# Recognizing a charged, partly nonpolar site on Mini-circle protein

This site on Mini-circle protein poses a problem of mixed chemistry. Its helices and loops set nonpolar side chains among histidines, acids and bases, so a binder must cover the greasy surface while compensating any polar group it takes out of water.

Target sequence: MLCAMTSPSNDSQSPAPASEREVLVEYLGHFRLTFARLCEDLTAEQLATRSVEPSSLSLLGLLRHLAKVEHIWFRITMEGNEIPRLYGTSEVVDADFDGAVADPEVVAEAWECWRREVAHAEEFVAQAASLELMSTHPTRDPISLRELLVHLIEEYARHCGHADLLRERIDGRTGH

Starting minibinder, 65 residues: MLTTEERLKRVRQRMRWIGLDYDDLDETGSSDVDPSPQLLAFIKRNYPGYYDRYMRLKAQYEAEQ

Predicted starting complex, target first:
Amino acid sequence: MLCAMTSPSNDSQSPAPASEREVLVEYLGHFRLTFARLCEDLTAEQLATRSVEPSSLSLLGLLRHLAKVEHIWFRITMEGNEIPRLYGTSEVVDADFDGAVADPEVVAEAWECWRREVAHAEEFVAQAASLELMSTHPTRDPISLRELLVHLIEEYARHCGHADLLRERIDGRTGH
Amino acid sequence: MLTTEERLKRVRQRMRWIGLDYDDLDETGSSDVDPSPQLLAFIKRNYPGYYDRYMRLKAQYEAEQ
Repeated sequence: MLCAMTSPSNDSQSPAPASEREVLVEYLGHFRLTFARLCEDLTAEQLATRSVEPSSLSLLGLLRHLAKVEHIWFRITMEGNEIPRLYGTSEVVDADFDGAVADPEVVAEAWECWRREVAHAEEFVAQAASLELMSTHPTRDPISLRELLVHLIEEYARHCGHADLLRERIDGRTGH
Repeated sequence: MLTTEERLKRVRQRMRWIGLDYDDLDETGSSDVDPSPQLLAFIKRNYPGYYDRYMRLKAQYEAEQ
């Protein structure tokens, strides 16, 4: 005869707390999506507009910049590949922003790069065994995956704030 | 608890990680060594909270020596 004194329903209704990895990945993913939405439904001219003078920021420049940031951190820094930086070299300063011109081909290429680099970054994080995983670039100061995820959340959140104001000046839309 | 020295090393690392996002501010270096004047000027202008923390920790560390 089995005792029927257990009533687990209340405990089974509460979801388990998200792990640190799940929280960091969800916040970064949220900001990646928020930034992408702030750039949607705009012409090449609007995307290239530096709408908050005297700032040289544009939505297209930020899209290119964030693709470069993803590339630098995952392909170069975490994985240790000695490859050229996306959208720039040590000889060309701010190529991500200076190259953000009102040209449909530049816009299409920027979206392709950003999507490609985000997909690579997400796969890298999904395959990492631990947040303690250290970067492997031979000459850069080491960073853990934990600290990199925090850095990227900070980077995206800051630029989503910039993008809100840029977008508002273009067509009156704000945050998402 | 981190010591003043450990906190100073971490803020130097953080500033170099910020610099990595920009083409002309990507610099290598030990966390025992101050960032370049160029990176520090950029941080002072664009990340003043990190700059102020760095300056306070540096002054505190020097006073402890």

All structures here are computed, and each effect on binding is a prediction from the modelled interface, not a measurement.

At the outset, the binder's first helix lays W17 against target W73, I143 and E147, while binder D21 hydrogen-bonds to target W73 and H151. The following loop meets several target loop residues, and a later segment reaches target E154 and R158. Each variant is made from, and compared with, the template, meaning the best design so far.

## Y47H

The Y47H form of the binder is predicted to grip the target about as tightly, and the template stays. In this loop position, histidine rests against target R158 as tyrosine does, suggesting that either ring serves. Binder D23 also gains a hydrogen bond to the backbone of target D94, without evident benefit.

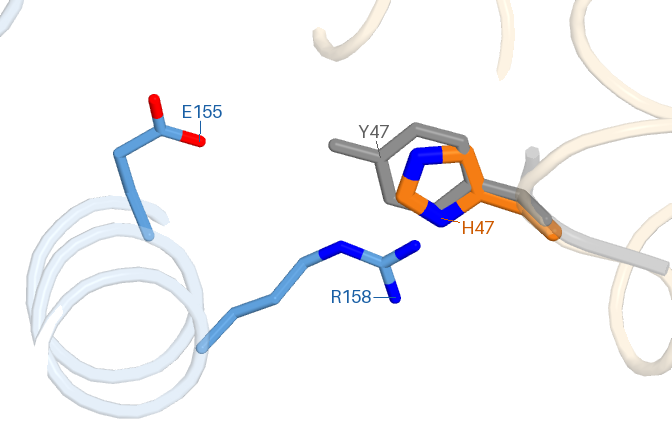
Y47H near target E155 and R158, with the old side chain gray, the new one orange and target residues blue. Only one of the repeated predictions is pictured each time, with dashes for its possible hydrogen bonds; some don't hold up in repeat predictions, and the text doesn't count them.

## Y47Q

With Y47Q, modelled binding holds roughly steady, and the change is not kept. Glutamine gives up the contact with target R158, so a ring here probably contributes little.

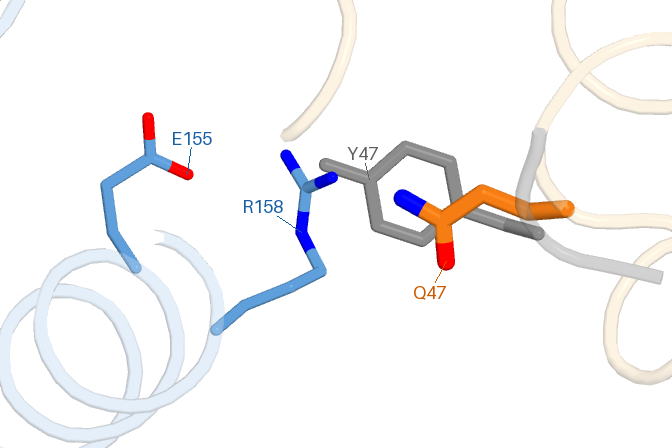
Y47Q beside target E155 and R158.

## I18N

The prediction for I18N is severely impaired binding. In the first helix, binder I18 only grazes target H151, yet the variant cannot be placed reliably on the target. So light a contact does not explain the loss; isoleucine may support the binder's own structure in a way that polar asparagine cannot.

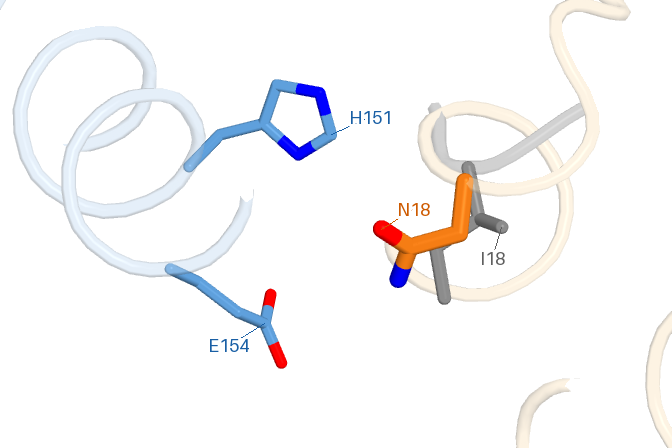
I18N laid onto the template's pose, with target H151 and E154.

## R10K

R10K is computed to be roughly affinity-neutral, and arginine stays. Lysine preserves the positive charge at this first-helix position, and with it the salt bridge to target E147.

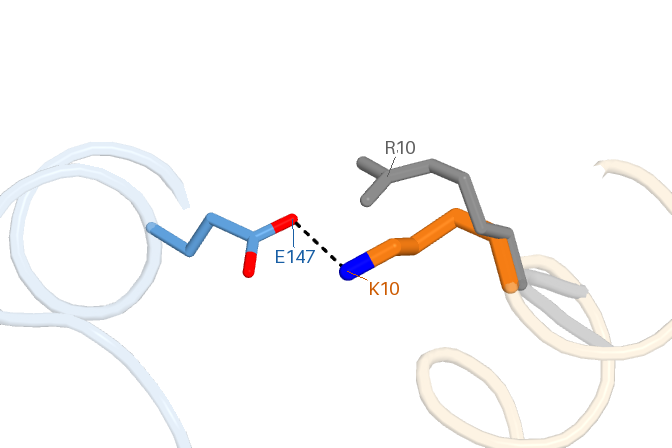
R10K beside target E147.

## D26G

The D26G form is expected to grip the target less tightly. The loop aspartate forms salt bridges with target R85 and R140, whereas glycine makes no lasting contact. The backbone hydrogen bond from binder L20 to target R85 also disappears. Lost charge pairing is the likely cause, perhaps compounded by a looser loop.

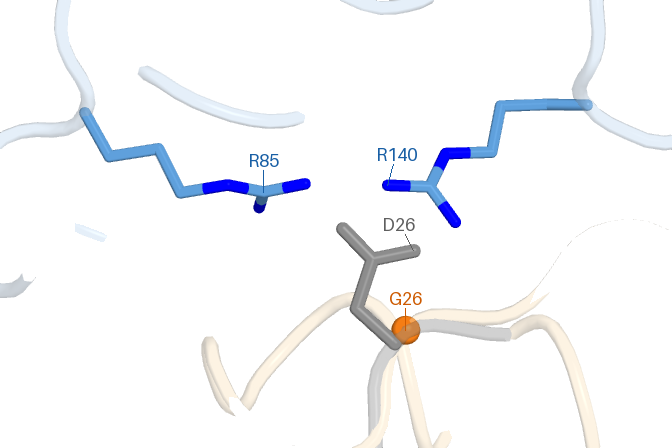
D26G with target R85 and R140.

## L20Q/D24E/Y47K

With L20Q/D24E/Y47K, predicted binding drops. Binder Q20 still lies against target W73 and R140 and hydrogen-bonds to the latter, but lacks leucine's contacts with target I72 and R85. Binder E24 only brushes target V93, where aspartate sits snugly. Binder K47 brings a like charge close to target R158, which loses its hydrogen bond to the backbone of binder N46. Poorer packing and repulsion are both plausible, but no single change can be blamed.

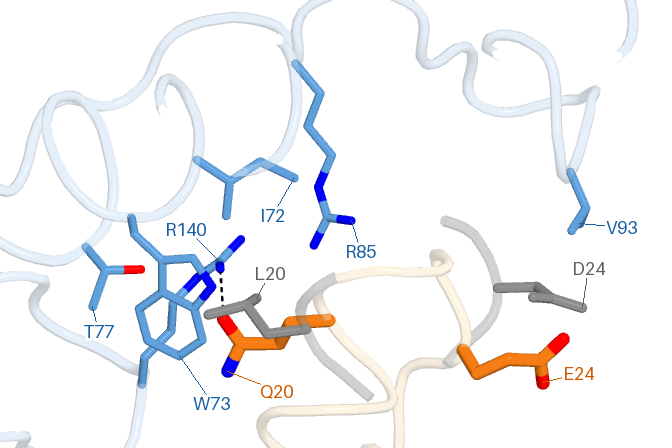
L20Q and D24E with target I72, W73, T77, R85, V93 and R140.

## Y22K

For Y22K, the model gives greatly impaired binding. Binder Y22, at the end of the first helix, leans on target H65, and with lysine no dependable bound arrangement emerges. A flexible, charged chain seems a poor substitute for the flat aromatic surface.

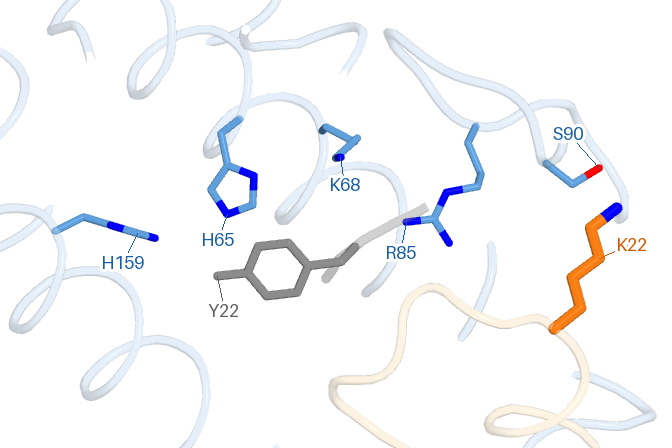
Y22K laid onto the template's pose, with target H65, K68, R85, S90 and H159.

## L20I

L20I is predicted to be an affinity-enhancing change, and it enters the template. In the first helix, isoleucine keeps leucine's packing against target W73 and R140 but loses the contact with target I72 and the backbone hydrogen bond to target R85. These contacts do not account for the gain.

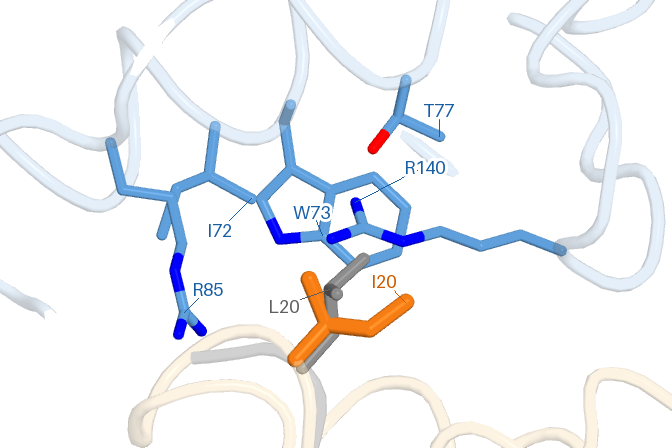
L20I among target I72, W73, T77, R85 and R140.

## Y22Q

The Y22Q form grips the target far less tightly in the model. The ring that meets target H65 is gone, and the binder's placement becomes uncertain. Because neutral glutamine fares as poorly as lysine, loss of tyrosine is a likelier explanation than added charge.

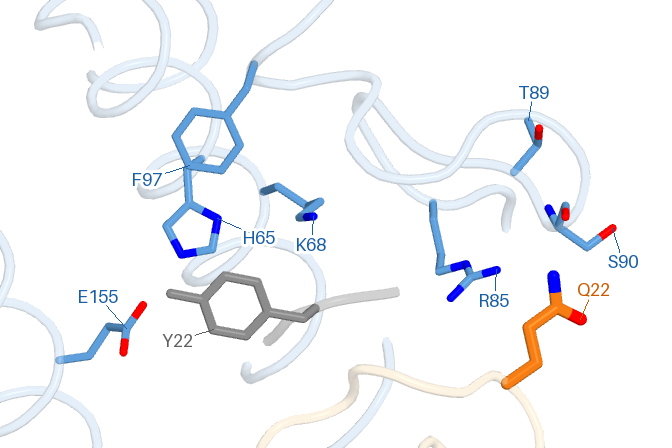
Y22Q laid onto the template's pose, with target H65, K68, R85, T89, S90, F97 and E155.

## R10I

With R10I, computed binding stays about level, and the template is unchanged. Isoleucine loses the salt bridge to target E147 and makes no stable contact in its place. Together with R10K, this suggests that the ion pair is dispensable, as is common where water competes for the charges.

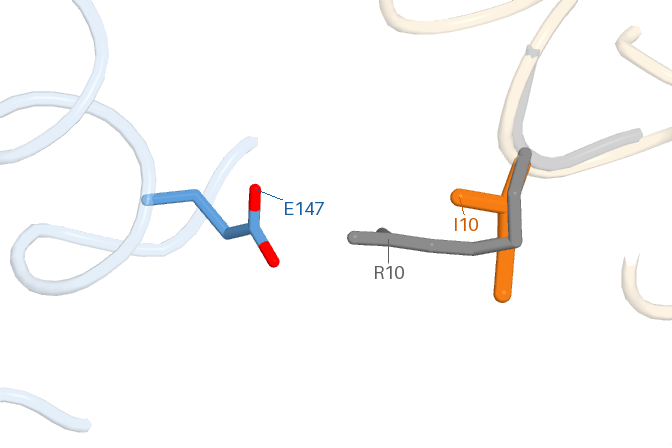
R10I beside target E147.

## R16Q/I18L/Y47L

The prediction for R16Q/I18L/Y47L is sharply impaired binding. In the template, binder R16 has no persistent target partner, I18 skims target H151, and Y47 lies against target R158. The variant yields no trustworthy complex. The earlier results at positions 18 and 47 cast suspicion on I18L, but its effect is not isolated.

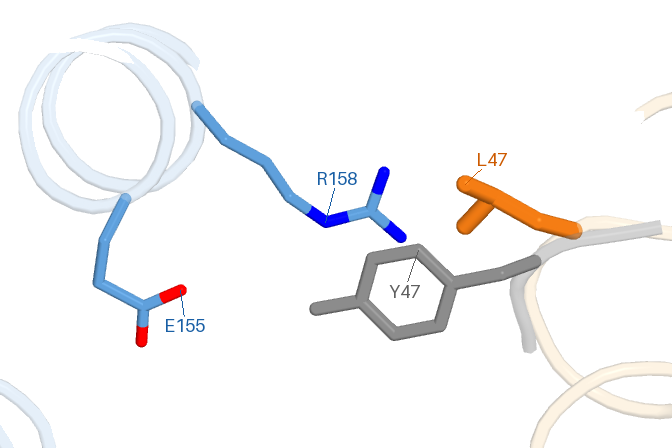
Y47L laid onto the template's pose, with target E155 and R158.

## D23L

D23L is modelled as an affinity-reducing change. The loop aspartate forms a salt bridge with target K68, despite lying near the like charge of target D94, while leucine merely brushes target V93. New packing of binder D21 on target H151 and binder Y22 on target H159 apparently fails to make up for the lost ion pair.

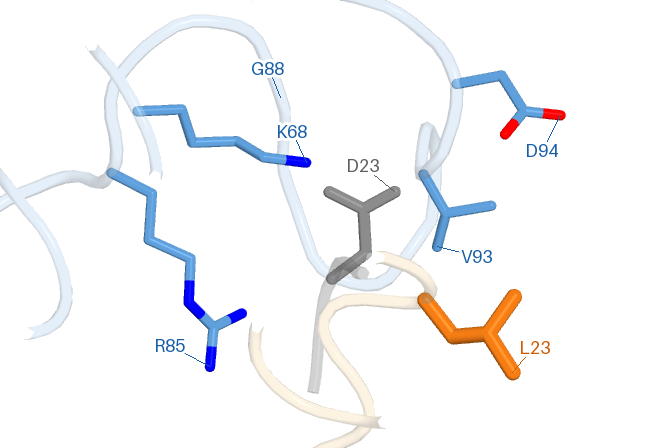
D23L with target K68, R85, G88, V93 and D94.

## D24R

The D24R form is predicted to grip the target more tightly and becomes the template. The aspartate it replaces has no steady partner at this stage. Arginine lies along target V93 and forms a salt bridge with target D94, so its long stem and positive tip appear to suit this nonpolar residue and its acidic neighbor. Binder I20, Y22 and D23 also gain packing against target I72, F97 and V93, respectively.

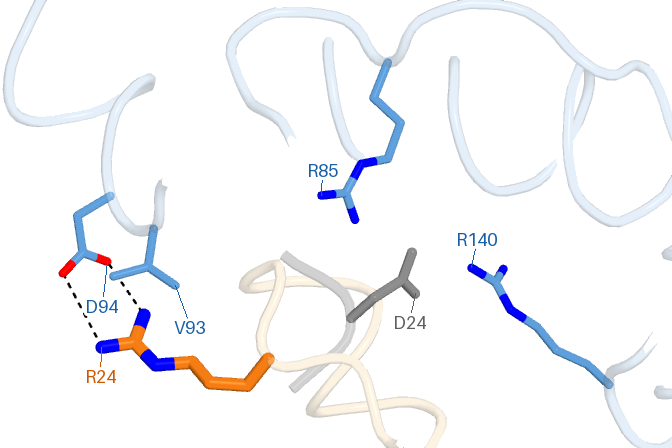
D24R with target R85, V93, D94 and R140.

## I20L/G29D/R53E

With I20L/G29D/R53E, modelled binding rises, and all three changes are carried forward. The restored leucine touches target I72, W73 and R140, just as isoleucine does. Binder position 53, in the third helix, has no regular target contact before or after.

In the loop, binder D29 replaces an unengaged glycine. It packs against target R140, forms a salt bridge with it, and makes a backbone-to-backbone hydrogen bond with target D141. Binder Q13 gains a hydrogen bond to that same aspartate, and binder L25 settles against target S90. The contacts point toward G29D, although this variant cannot separate the contributions.

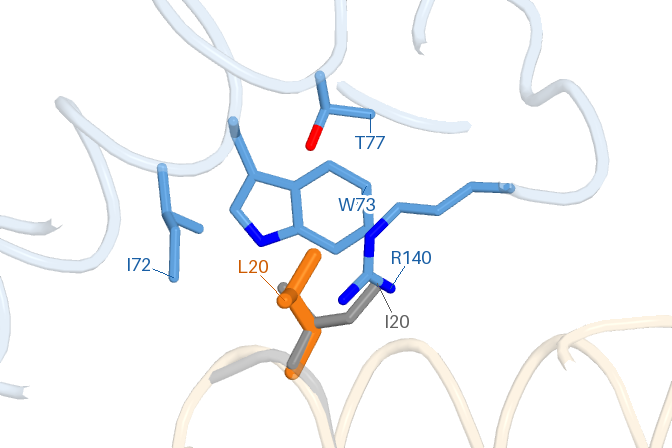
I20L among target I72, W73, T77 and R140.

## D23E/D29E/S30A

For D23E/D29E/S30A, the model gives severely impaired binding. Binder E23 keeps aspartate's salt bridges to target K68 and R85 but no longer packs against the lysine. Binder E29 still touches target R140, but loses that salt bridge and the backbone bond to target D141. Binder position 30 grazes target D141 either way.

Binder W17, Y22 and L25 also lose packing against target H151, F97 and R85, respectively. Since charge is conserved, disturbed loop geometry is a reasonable inference, though the responsible change is unknown.

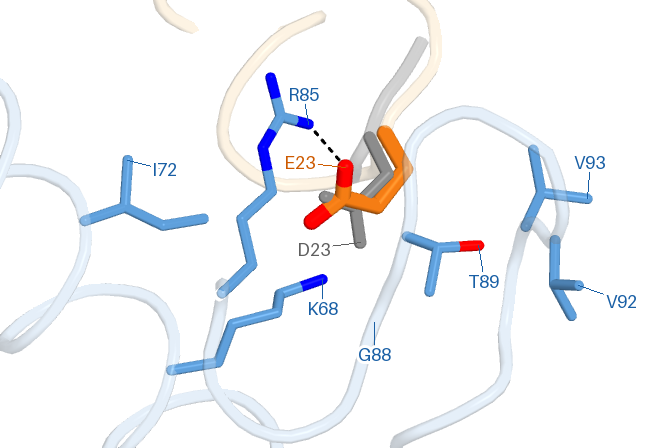
D23E with target K68, I72, R85, G88, T89, V92 and V93.

## I18F

I18F is computed to be a strongly affinity-reducing change. Phenylalanine presses against target H151 and E154, where isoleucine hardly reaches the histidine. However, binder Q13 loses its bond to target D141, binder D21 loses packing on target E155, and binder L25 trades target S90 for R140. The larger ring may shift the helix. As with I18N, the position seems to depend on isoleucine's particular fit more than on direct target contact.

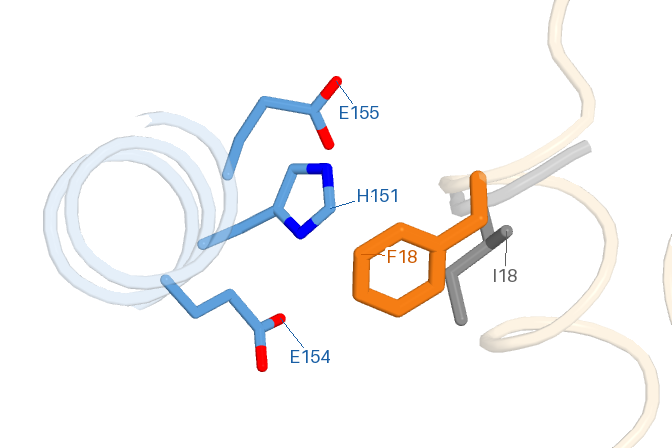
I18F beside target H151, E154 and E155.

## D29R

The D29R form is expected to grip the target less tightly, and the template stays. Arginine hydrogen-bonds to target T139, but puts a like charge near target R140 in place of a salt bridge and loses the backbone bond to target D141. Binder Q13, W17 and D21 also lose contacts with target D141, H151 and E155, respectively. Read with the variant containing D29E, this suggests that a short acid suits the position.

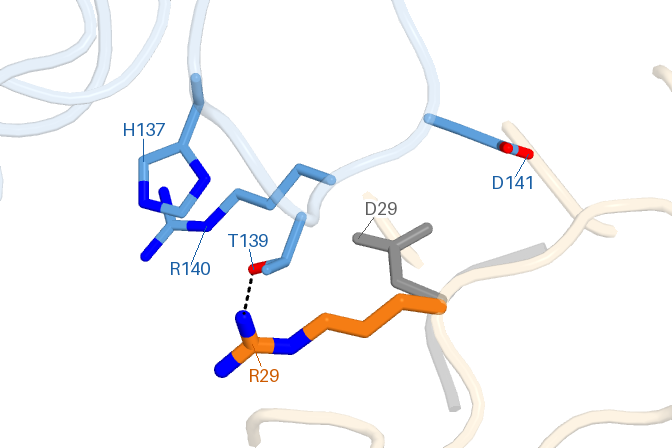
D29R with target H137, T139, R140 and D141.

## The resulting design: D24R/G29D/R53E

The best design arises from the I20L/G29D/R53E variant. With leucine restored at position 20, it differs from the start by D24R/G29D/R53E. It is predicted to bind far better than the starting design, and its interface is modelled with confidence.

Final sequence: MLTTEERLKRVRQRMRWIGLDYDRLDETDSSDVDPSPQLLAFIKRNYPGYYDEYMRLKAQYEAEQ

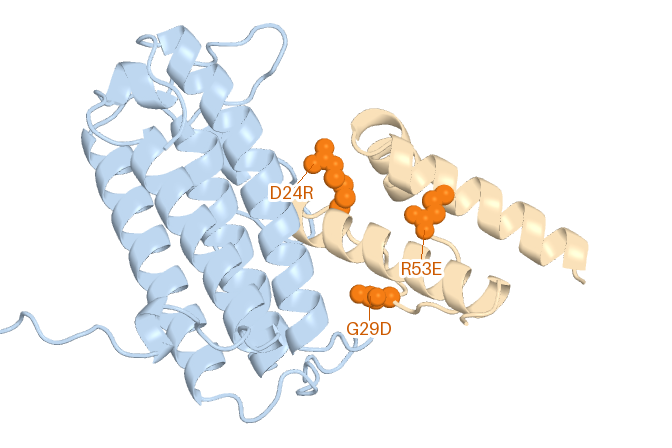
The whole final complex, with the target pale blue, the binder pale orange and side chains that differ from the start as orange spheres.

## What this target wants from a binder

The predictions favor a helix with a largely nonpolar contact face, followed by a loop of matched charges. On the helix, binder W17 and a leucine or isoleucine at position 20 cover the patch around target W73, while binder D21 hydrogen-bonds to target W73 and H151. Binder W17 and D21 are never varied, so their roles rest on contacts alone. Tyrosine is favored at binder position 22, against target H65 and F97, and isoleucine at 18 despite its slight contact.

In the loop, the favored pattern is binder D23 facing target K68 and R85, binder R24 facing target V93 and D94, and binder D29 facing target R140. Binder D26 is worth retaining on the evidence of the starting design, although it has no steady contact in the final one. Binder positions 10 and 47 tolerate the single changes tried.

The predictions argue against trading binder Y22 for a flexible polar side chain, replacing I18 with a polar or bulkier one, or removing the negative charge at position 23, 26 or 29. They also counsel caution in lengthening the loop's aspartates, since this site appears to select for reach as well as charge.